Q: The target is a putative isochorismatase family protein: MTKKALILIDYTYDFVAEDGKLTAGKLAQVISERIAQVTQEAFEQGDYIFFAIDSHDEADSFHPESRLFPPHNIKGTSGRQLYGPLADFYAEHQDDARVFWMDKRHYSAFSGTDLDIRLRERRVETLVLTGVLSDICVLHTAIDAYNLGYKIEIIASAIASITEEAHAFALNHLEHVLGATILP

My starting minibinder is: RFDELRDALDRLRDPSLPRAERMEAFADARVAVHDLIKSLEGRGEDAEEIVRLKEELAERSGDFFTLGQTAAIVARIIEILEALGREVRRRLQ

Folding the sequences together gives this model.
Amino acid sequence: MTKKALILIDYTYDFVAEDGKLTAGKLAQVISERIAQVTQEAFEQGDYIFFAIDSHDEADSFHPESRLFPPHNIKGTSGRQLYGPLADFYAEHQDDARVFWMDKRHYSAFSGTDLDIRLRERRVETLVLTGVLSDICVLHTAIDAYNLGYKIEIIASAIASITEEAHAFALNHLEHVLGATILP
Amino acid sequence: RFDELRDALDRLRDPSLPRAERMEAFADARVAVHDLIKSLEGRGEDAEEIVRLKEELAERSGDFFTLGQTAAIVARIIEILEALGREVRRRLQ
Repeated sequence: MTKKALILIDYTYDFVAEDGKLTAGKLAQVISERIAQVTQEAFEQGDYIFFAIDSHDEADSFHPESRLFPPHNIKGTSGRQLYGPLADFYAEHQDDARVFWMDKRHYSAFSGTDLDIRLRERRVETLVLTGVLSDICVLHTAIDAYNLGYKIEIIASAIASITEEAHAFALNHLEHVLGATILP
Repeated sequence: RFDELRDALDRLRDPSLPRAERMEAFADARVAVHDLIKSLEGRGEDAEEIVRLKEELAERSGDFFTLGQTAAIVARIIEILEALGREVRRRLQ
């Protein structure tokens, strides 16, 4: 059986906590138990777990996001810490050969990272995408995965955006344009 | 914390601010209000008016992020943040 990889996108203090620098708010907060649960289940099934976590340099005016968003997920700050019970999963399993942490500077987890290289080395064909935001980093990662030939599964209860409308748009696009399997 | 909220709101009111700076001003105001509400330490942070204002803020934050930073959206967000600040100040007195 070919193992899957769960890609856990951007579930950090700055993106999720009520006082996070670029919080997605309540809709992202309420999935904290569910995202930890699905990550644990994927791990117990023997799947790979990739944490794809936003990482920015302080005062990087050349980054395209510098014109759009406030500083967030700055290297060395607590804003980059995983939010909620998911942090306990990582603390317990971070040294496991199937658990990976990778910094990303762009919306897509593939852009400028070695994610594709590591997935190919492990002969992964199916990605399970979780995290935030449904319509930005999750969607952009799915677009790259589609173009790279991966099969995509989405656990709808383990992704979120700032609004229900953005979330619903993302789910519709993922399913009907990118051919993703949408799971509850 | 009240000073931080006031300074952030003054920046947020500036119609000439670039998008990223207005986003930062909003983030600073939200953090300041969060800290103010937390400072109540069980003395009213669950009060009906504070809960209602936080819920309205969440809805307008979605508008702010998705519908753009129109004068109407920014003005309503400022009104909500000011009301939250007044509620906290009243309860600390």

Where does it sit?

A: On a site made mostly of loops. Binder helix 2 lies against the target's Glu18 to Thr23 and Arg67 to Pro70 stretches, while helix 3 reaches target Phe69, Ile136 and Ile162. All structures and binding outcomes here are computed predictions, not laboratory measurements.

Q: Binder Phe65 rests against those last three residues. Would ordering F65Y give me a better binder?

A: No, it is predicted to be worse, so the start remains the baseline. The mutant has no reliable pose, but a hydroxyl may be unwelcome among these nonpolar side chains.

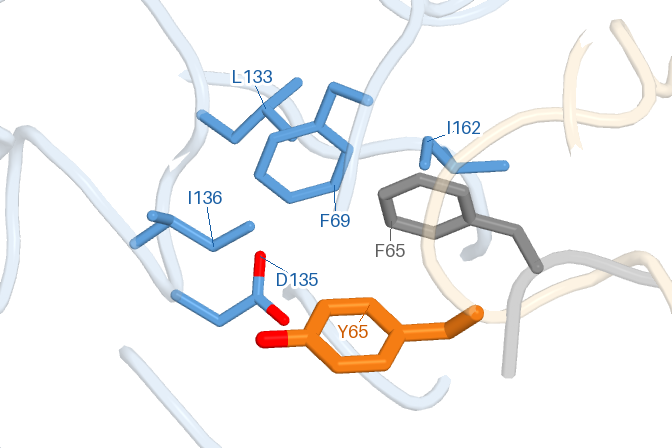
F65Y, with the old side chain gray, the new one orange and target residues blue, including Phe69, Ile136 and Ile162. These views use one predicted model apiece and draw its polar contacts as dashes; only those that persist from model to model count as bonds in the text.

Q: Binder Thr66, on helix 3, only grazes target Thr163. Should I worry that T66Y might wreck binding?

A: No, it is expected to enhance binding greatly, and it becomes the baseline. Tyr66 hydrogen-bonds to target Asp135 and Ser161 and packs against Asp135, Ile162, Thr163 and Ala166. The ring probably fills space that threonine leaves empty while delivering its hydroxyl to polar partners.

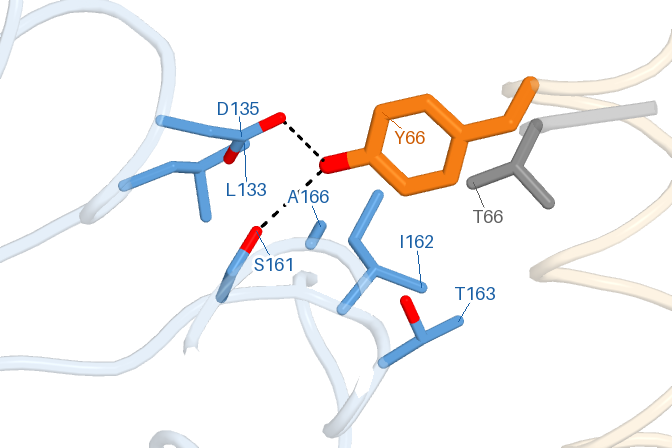
T66Y with target Asp135, Ser161, Ile162, Thr163 and Ala166.

Q: Binder Arg19, on helix 2, lies against target Leu68 and hydrogen-bonds to its backbone. Does R19P weaken or strengthen the association?

A: It sharply weakens the predicted association. Pro19 makes no lasting contact, and the binder shifts, pulling its Ala20 off target Arg67, Leu68 and Phe69. Proline cannot donate the hydrogen bond, which may be an anchor.

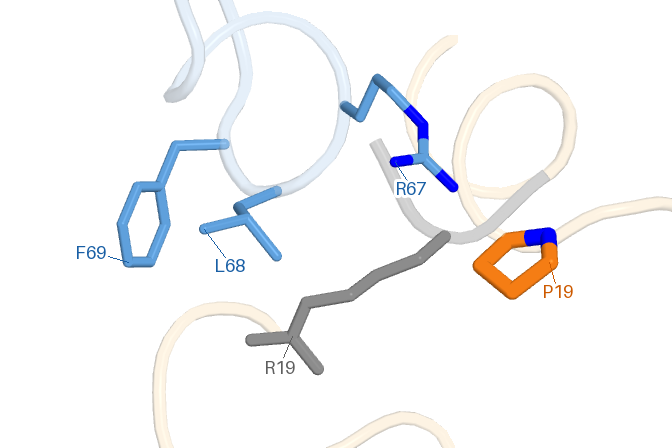
R19P with target Arg67, Leu68 and Phe69.

Q: Binder Tyr66 bonds to target Asp135 and Ser161. Is Y66L favourable or unfavourable?

A: Strongly unfavourable, by prediction. Leu66 touches only target Thr163 and makes neither hydrogen bond, suggesting that hydrophobic bulk alone is insufficient.

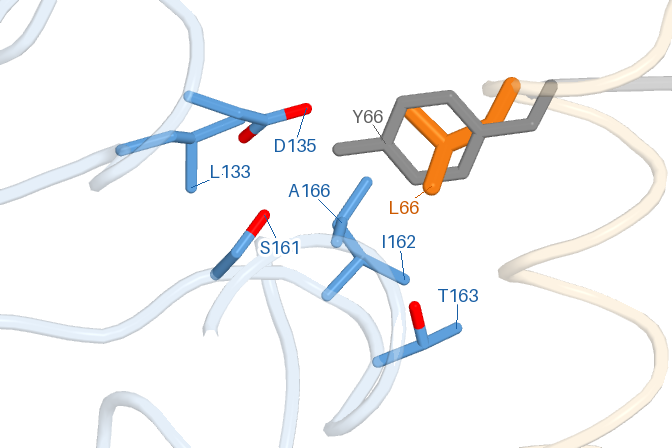
Y66L with target Asp135, Ser161 and Thr163.

Q: Y66H offers those same partners a different polar ring. Is that a gain, a loss or neutral?

A: A large predicted loss. His66 retains only the contact with target Ala166. Histidine can form hydrogen bonds, but is probably too short to make these.

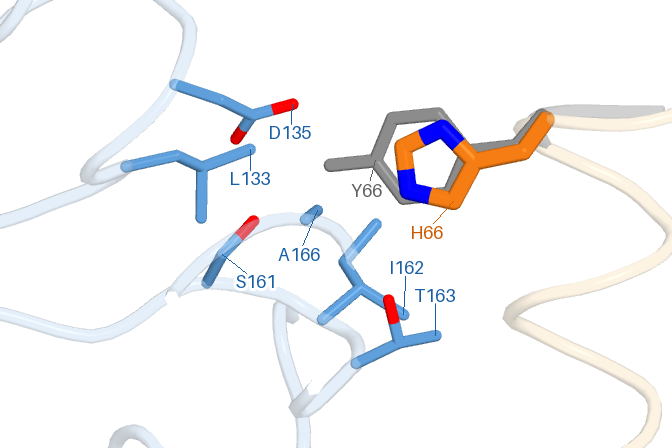
Y66H with target Asp135, Ser161 and Ala166.

Q: Return to binder Phe65, against target Phe69, Ile136 and Ile162. With Tyr66 in place, would F65Y give me a better binder?

A: No, a far worse one in the predictions, again without a dependable pose. The likely cost of burying a hydroxyl seems to persist beside Tyr66.

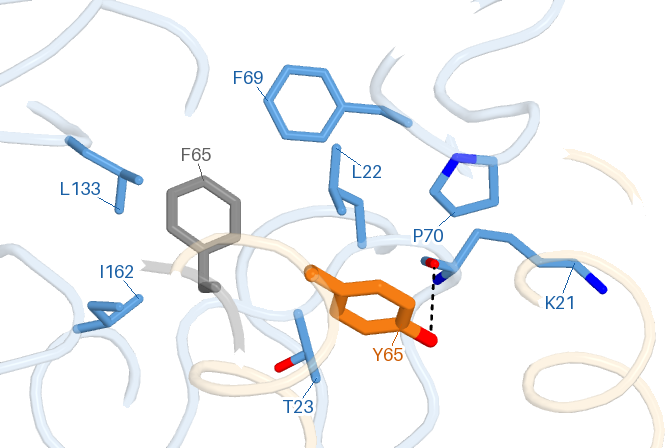
F65Y with target Leu22, Phe69, Pro70 and Ile162.

Q: Binder Ala20, on helix 2, nestles against target Arg67, Leu68 and Phe69. Should I be worried about A20E?

A: Yes, binding is predicted to worsen greatly. Glu20 merely brushes target Ser66, and the binder moves, separating its Glu24 from target Pro70 and its Val31 from target Asp19. A long, charged side chain probably cannot fit where the methyl group sits.

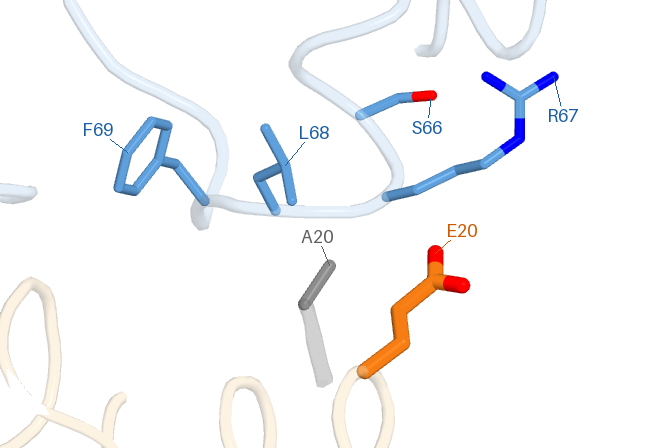
A20E with target Ser66, Arg67, Leu68 and Phe69.

Q: Binder Arg30, also on helix 2, hydrogen-bonds to the backbone of target Gly20. Does R30D weaken or strengthen binding?

A: It weakens modelled binding severely. Asp30 finds no stable partner, and binder His34 loses target Asp19. Aspartate cannot donate that bond, and its charge may also suit this acidic loop poorly.

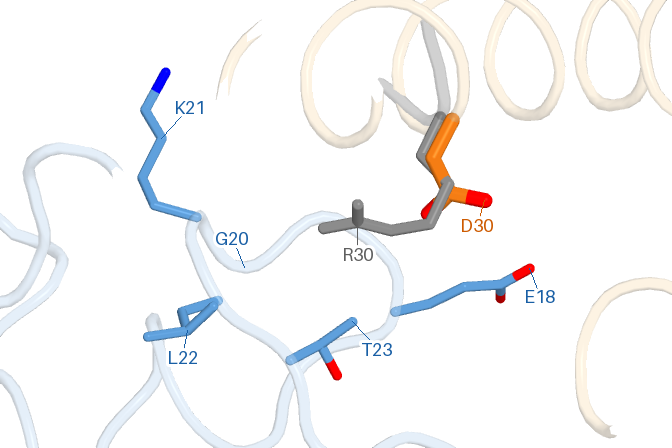
R30D with target Glu18, Gly20 and Thr23.

Q: Binder Met23, on helix 2, touches target Pro70. Is M23W favourable or unfavourable?

A: Neither; it looks neutral in the predictions, so the baseline keeps methionine. Trp23 reaches target Leu22 and Phe69 as well as Pro70. Accommodating such a large ring may offset the extra packing.

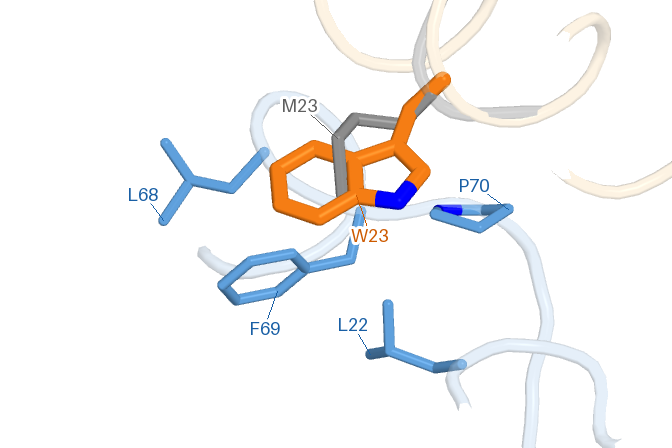
M23W with target Leu22, Phe69 and Pro70.

Q: R19V replaces the binder arginine that holds target Leu68. Gain, loss or neutral?

A: A large computed loss. Val19 only skims target Arg67 and Leu68, and the pose shifts, bringing binder Phe65 onto target Lys21 and Leu22. Proline causes a similar shift, which points to the missing arginine as the shared cause.

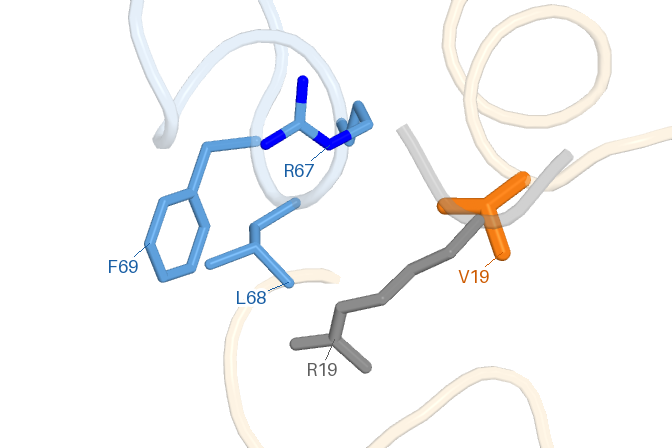
R19V with target Arg67, Leu68 and Phe69.

Q: Would ordering Y66I, replacing the binder tyrosine bonded to target Asp135 and Ser161, improve on the baseline?

A: No, expect a much worse binder. Like leucine, Ile66 contacts only target Thr163, presumably because it lacks both the reach and the hydroxyl.

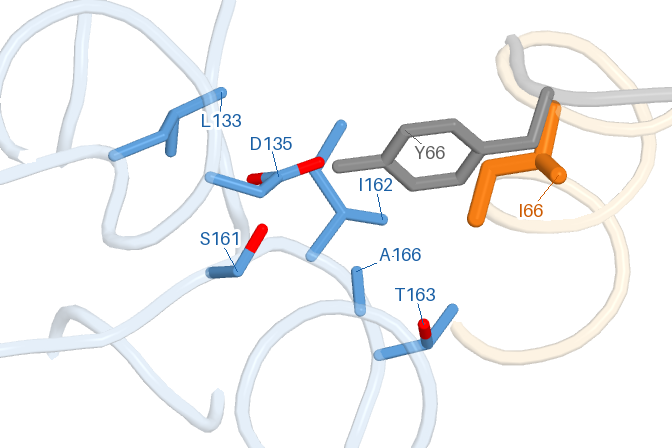
Y66I with target Asp135, Ser161 and Thr163.

Q: M23L changes the binder methionine resting on target Pro70. Should I fear for binding?

A: Yes, it is predicted to worsen. Leu23 touches target Phe69 and Pro70, and binder Asp35 is no longer close to the like charge of target Asp19. Both sound helpful, so the contacts do not explain this result.

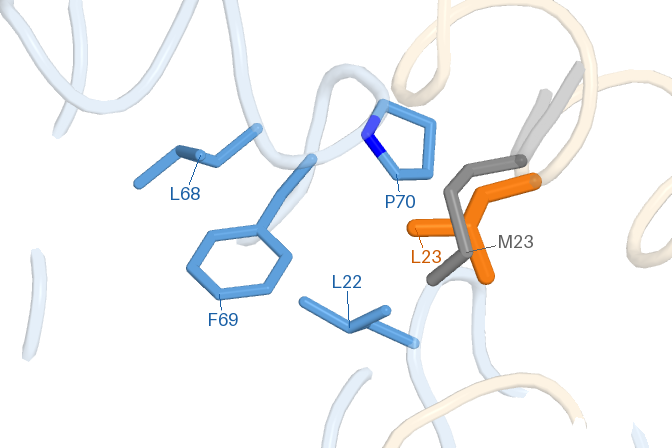
M23L with target Leu22, Phe69 and Pro70.

Q: R19M puts a long, uncharged side chain where binder Arg19 meets target Leu68. Does it weaken or strengthen the association?

A: It is predicted to weaken it greatly. Met19 hardly reaches target Arg67, and the binder shifts again, its Glu24 leaving target Pro70. Length apparently cannot substitute for arginine's hydrogen-bonding tip.

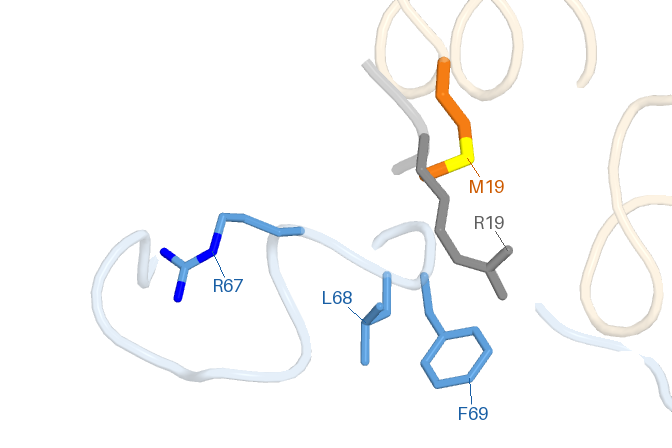
R19M with target Arg67, Leu68 and Phe69.

Q: R30M makes the same swap at binder Arg30, which bonds to the backbone of target Gly20. Favourable or unfavourable?

A: Very unfavourable, as modelled. No trustworthy pose emerges, so the new contacts are unknown. Neither methionine nor aspartate has a side-chain hydrogen-bond donor, which may account for both results.

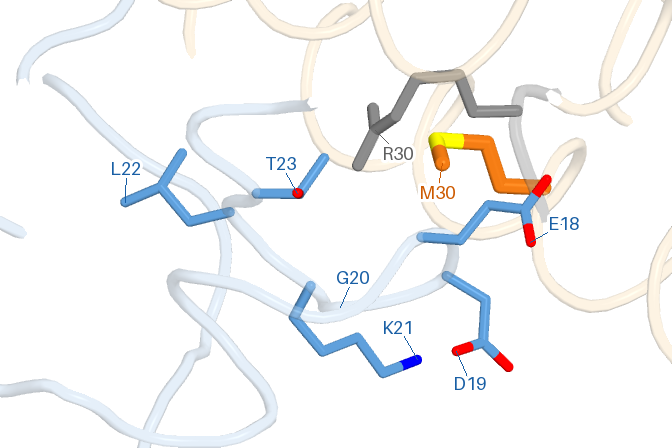
R30M with target Glu18, Asp19, Gly20 and Thr23.

Q: Y66R puts a positive charge where binder Tyr66 meets target Asp135 and Ser161. How would you label this mutant: gain, loss or neutral?

A: A large predicted loss. The pose is too uncertain to say what Arg66 touches. Arginine could in principle pair with aspartate, but its flexible chain probably cannot reproduce the fit of tyrosine's ring and hydroxyl.

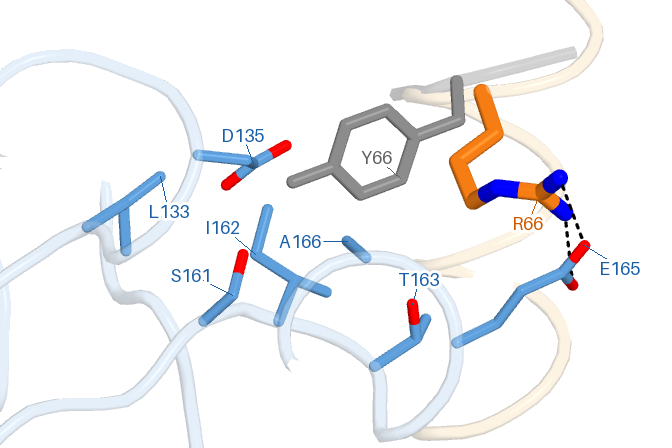
Y66R with target Asp135, Ser161, Glu165 and Ala166.

Q: Binder Val31, on helix 2, leans on target Asp19. Would ordering V31I give me a better binder than I have now?

A: Yes, it is predicted to be better, and the mutation joins T66Y in the baseline. Ile31 still touches just target Asp19. Its extra carbon may give a closer fit, though no new partner explains the improvement.

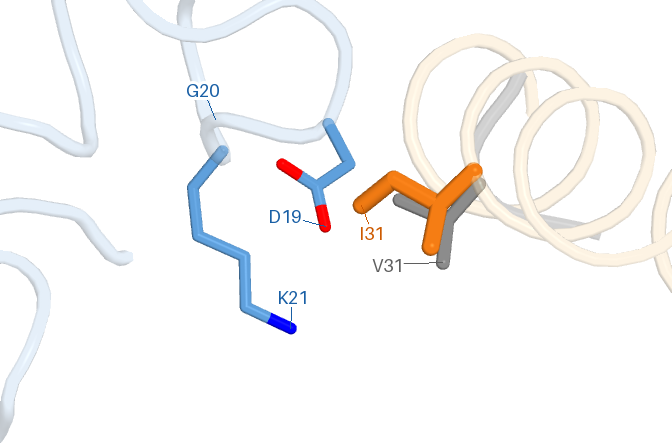
V31I with target Asp19, Gly20 and Lys21.

Q: Binder Met23 still rests on target Pro70. Should I worry that M23F might spoil binding?

A: No, it is predicted to enhance it, and the baseline takes it on. Phe23 lies against target Leu22, Phe69 and Pro70, while binder Glu24 gains target Pro71. Tryptophan reaches the same three residues without a benefit, so the smaller ring may fit more easily, although that mutant also lacks V31I.

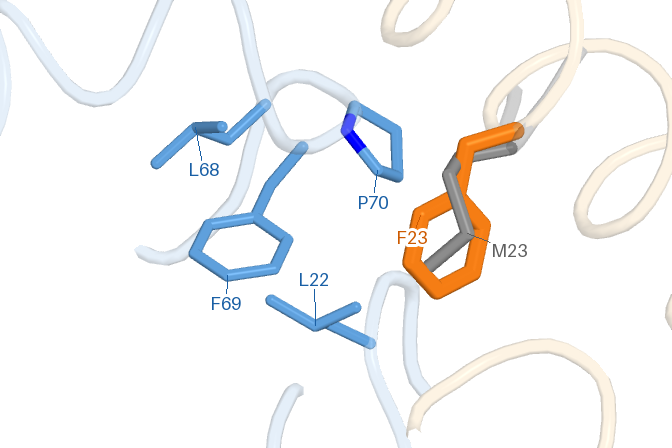
M23F with target Leu22, Phe69 and Pro70.

Q: Which design ranks best overall?

A: M23F/V31I/T66Y, which has a confidently modelled interface and is predicted to bind far better than the start. Its sequence is: RFDELRDALDRLRDPSLPRAERFEAFADARIAVHDLIKSLEGRGEDAEEIVRLKEELAERSGDFFYLGQTAAIVARIIEILEALGREVRRRLQ

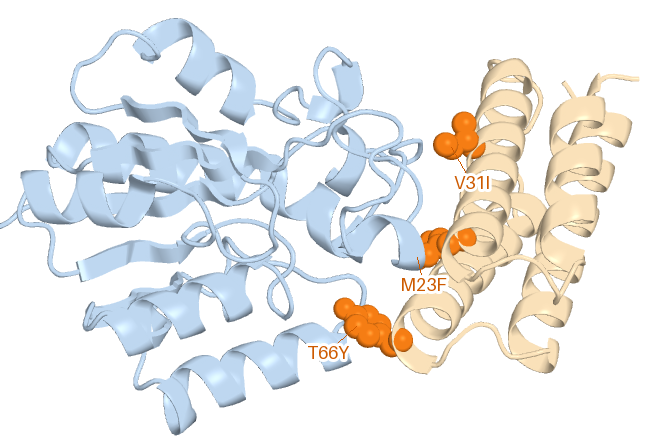
The whole final complex, with the target pale blue, the binder pale orange and the M23F/V31I/T66Y side chains as orange spheres.

Q: So what does this target want from a binder?

A: On binder helix 3, the predictions favour tyrosine at 66, with its ring against target Ile162, Thr163 and Ala166 and hydrogen bonds to Asp135 and Ser161. Leucine, isoleucine, histidine, arginine and the original threonine all fall far short. Next door, binder position 65 faces nonpolar residues and does better with phenylalanine than with tyrosine.

On binder helix 2, they favour arginines at 19 and 30, probably as hydrogen-bond donors to the backbone of two target loops, and a small alanine at 20. Phenylalanine at 23 bridges those loops, and isoleucine is preferred to valine at 31.

They argue against proline, valine or methionine at binder position 19 and glutamate at 20, all of which displace the binder, and against leucine at 23 and aspartate or methionine at 30. As position 23 shows, touching more of the target does not by itself improve predicted binding.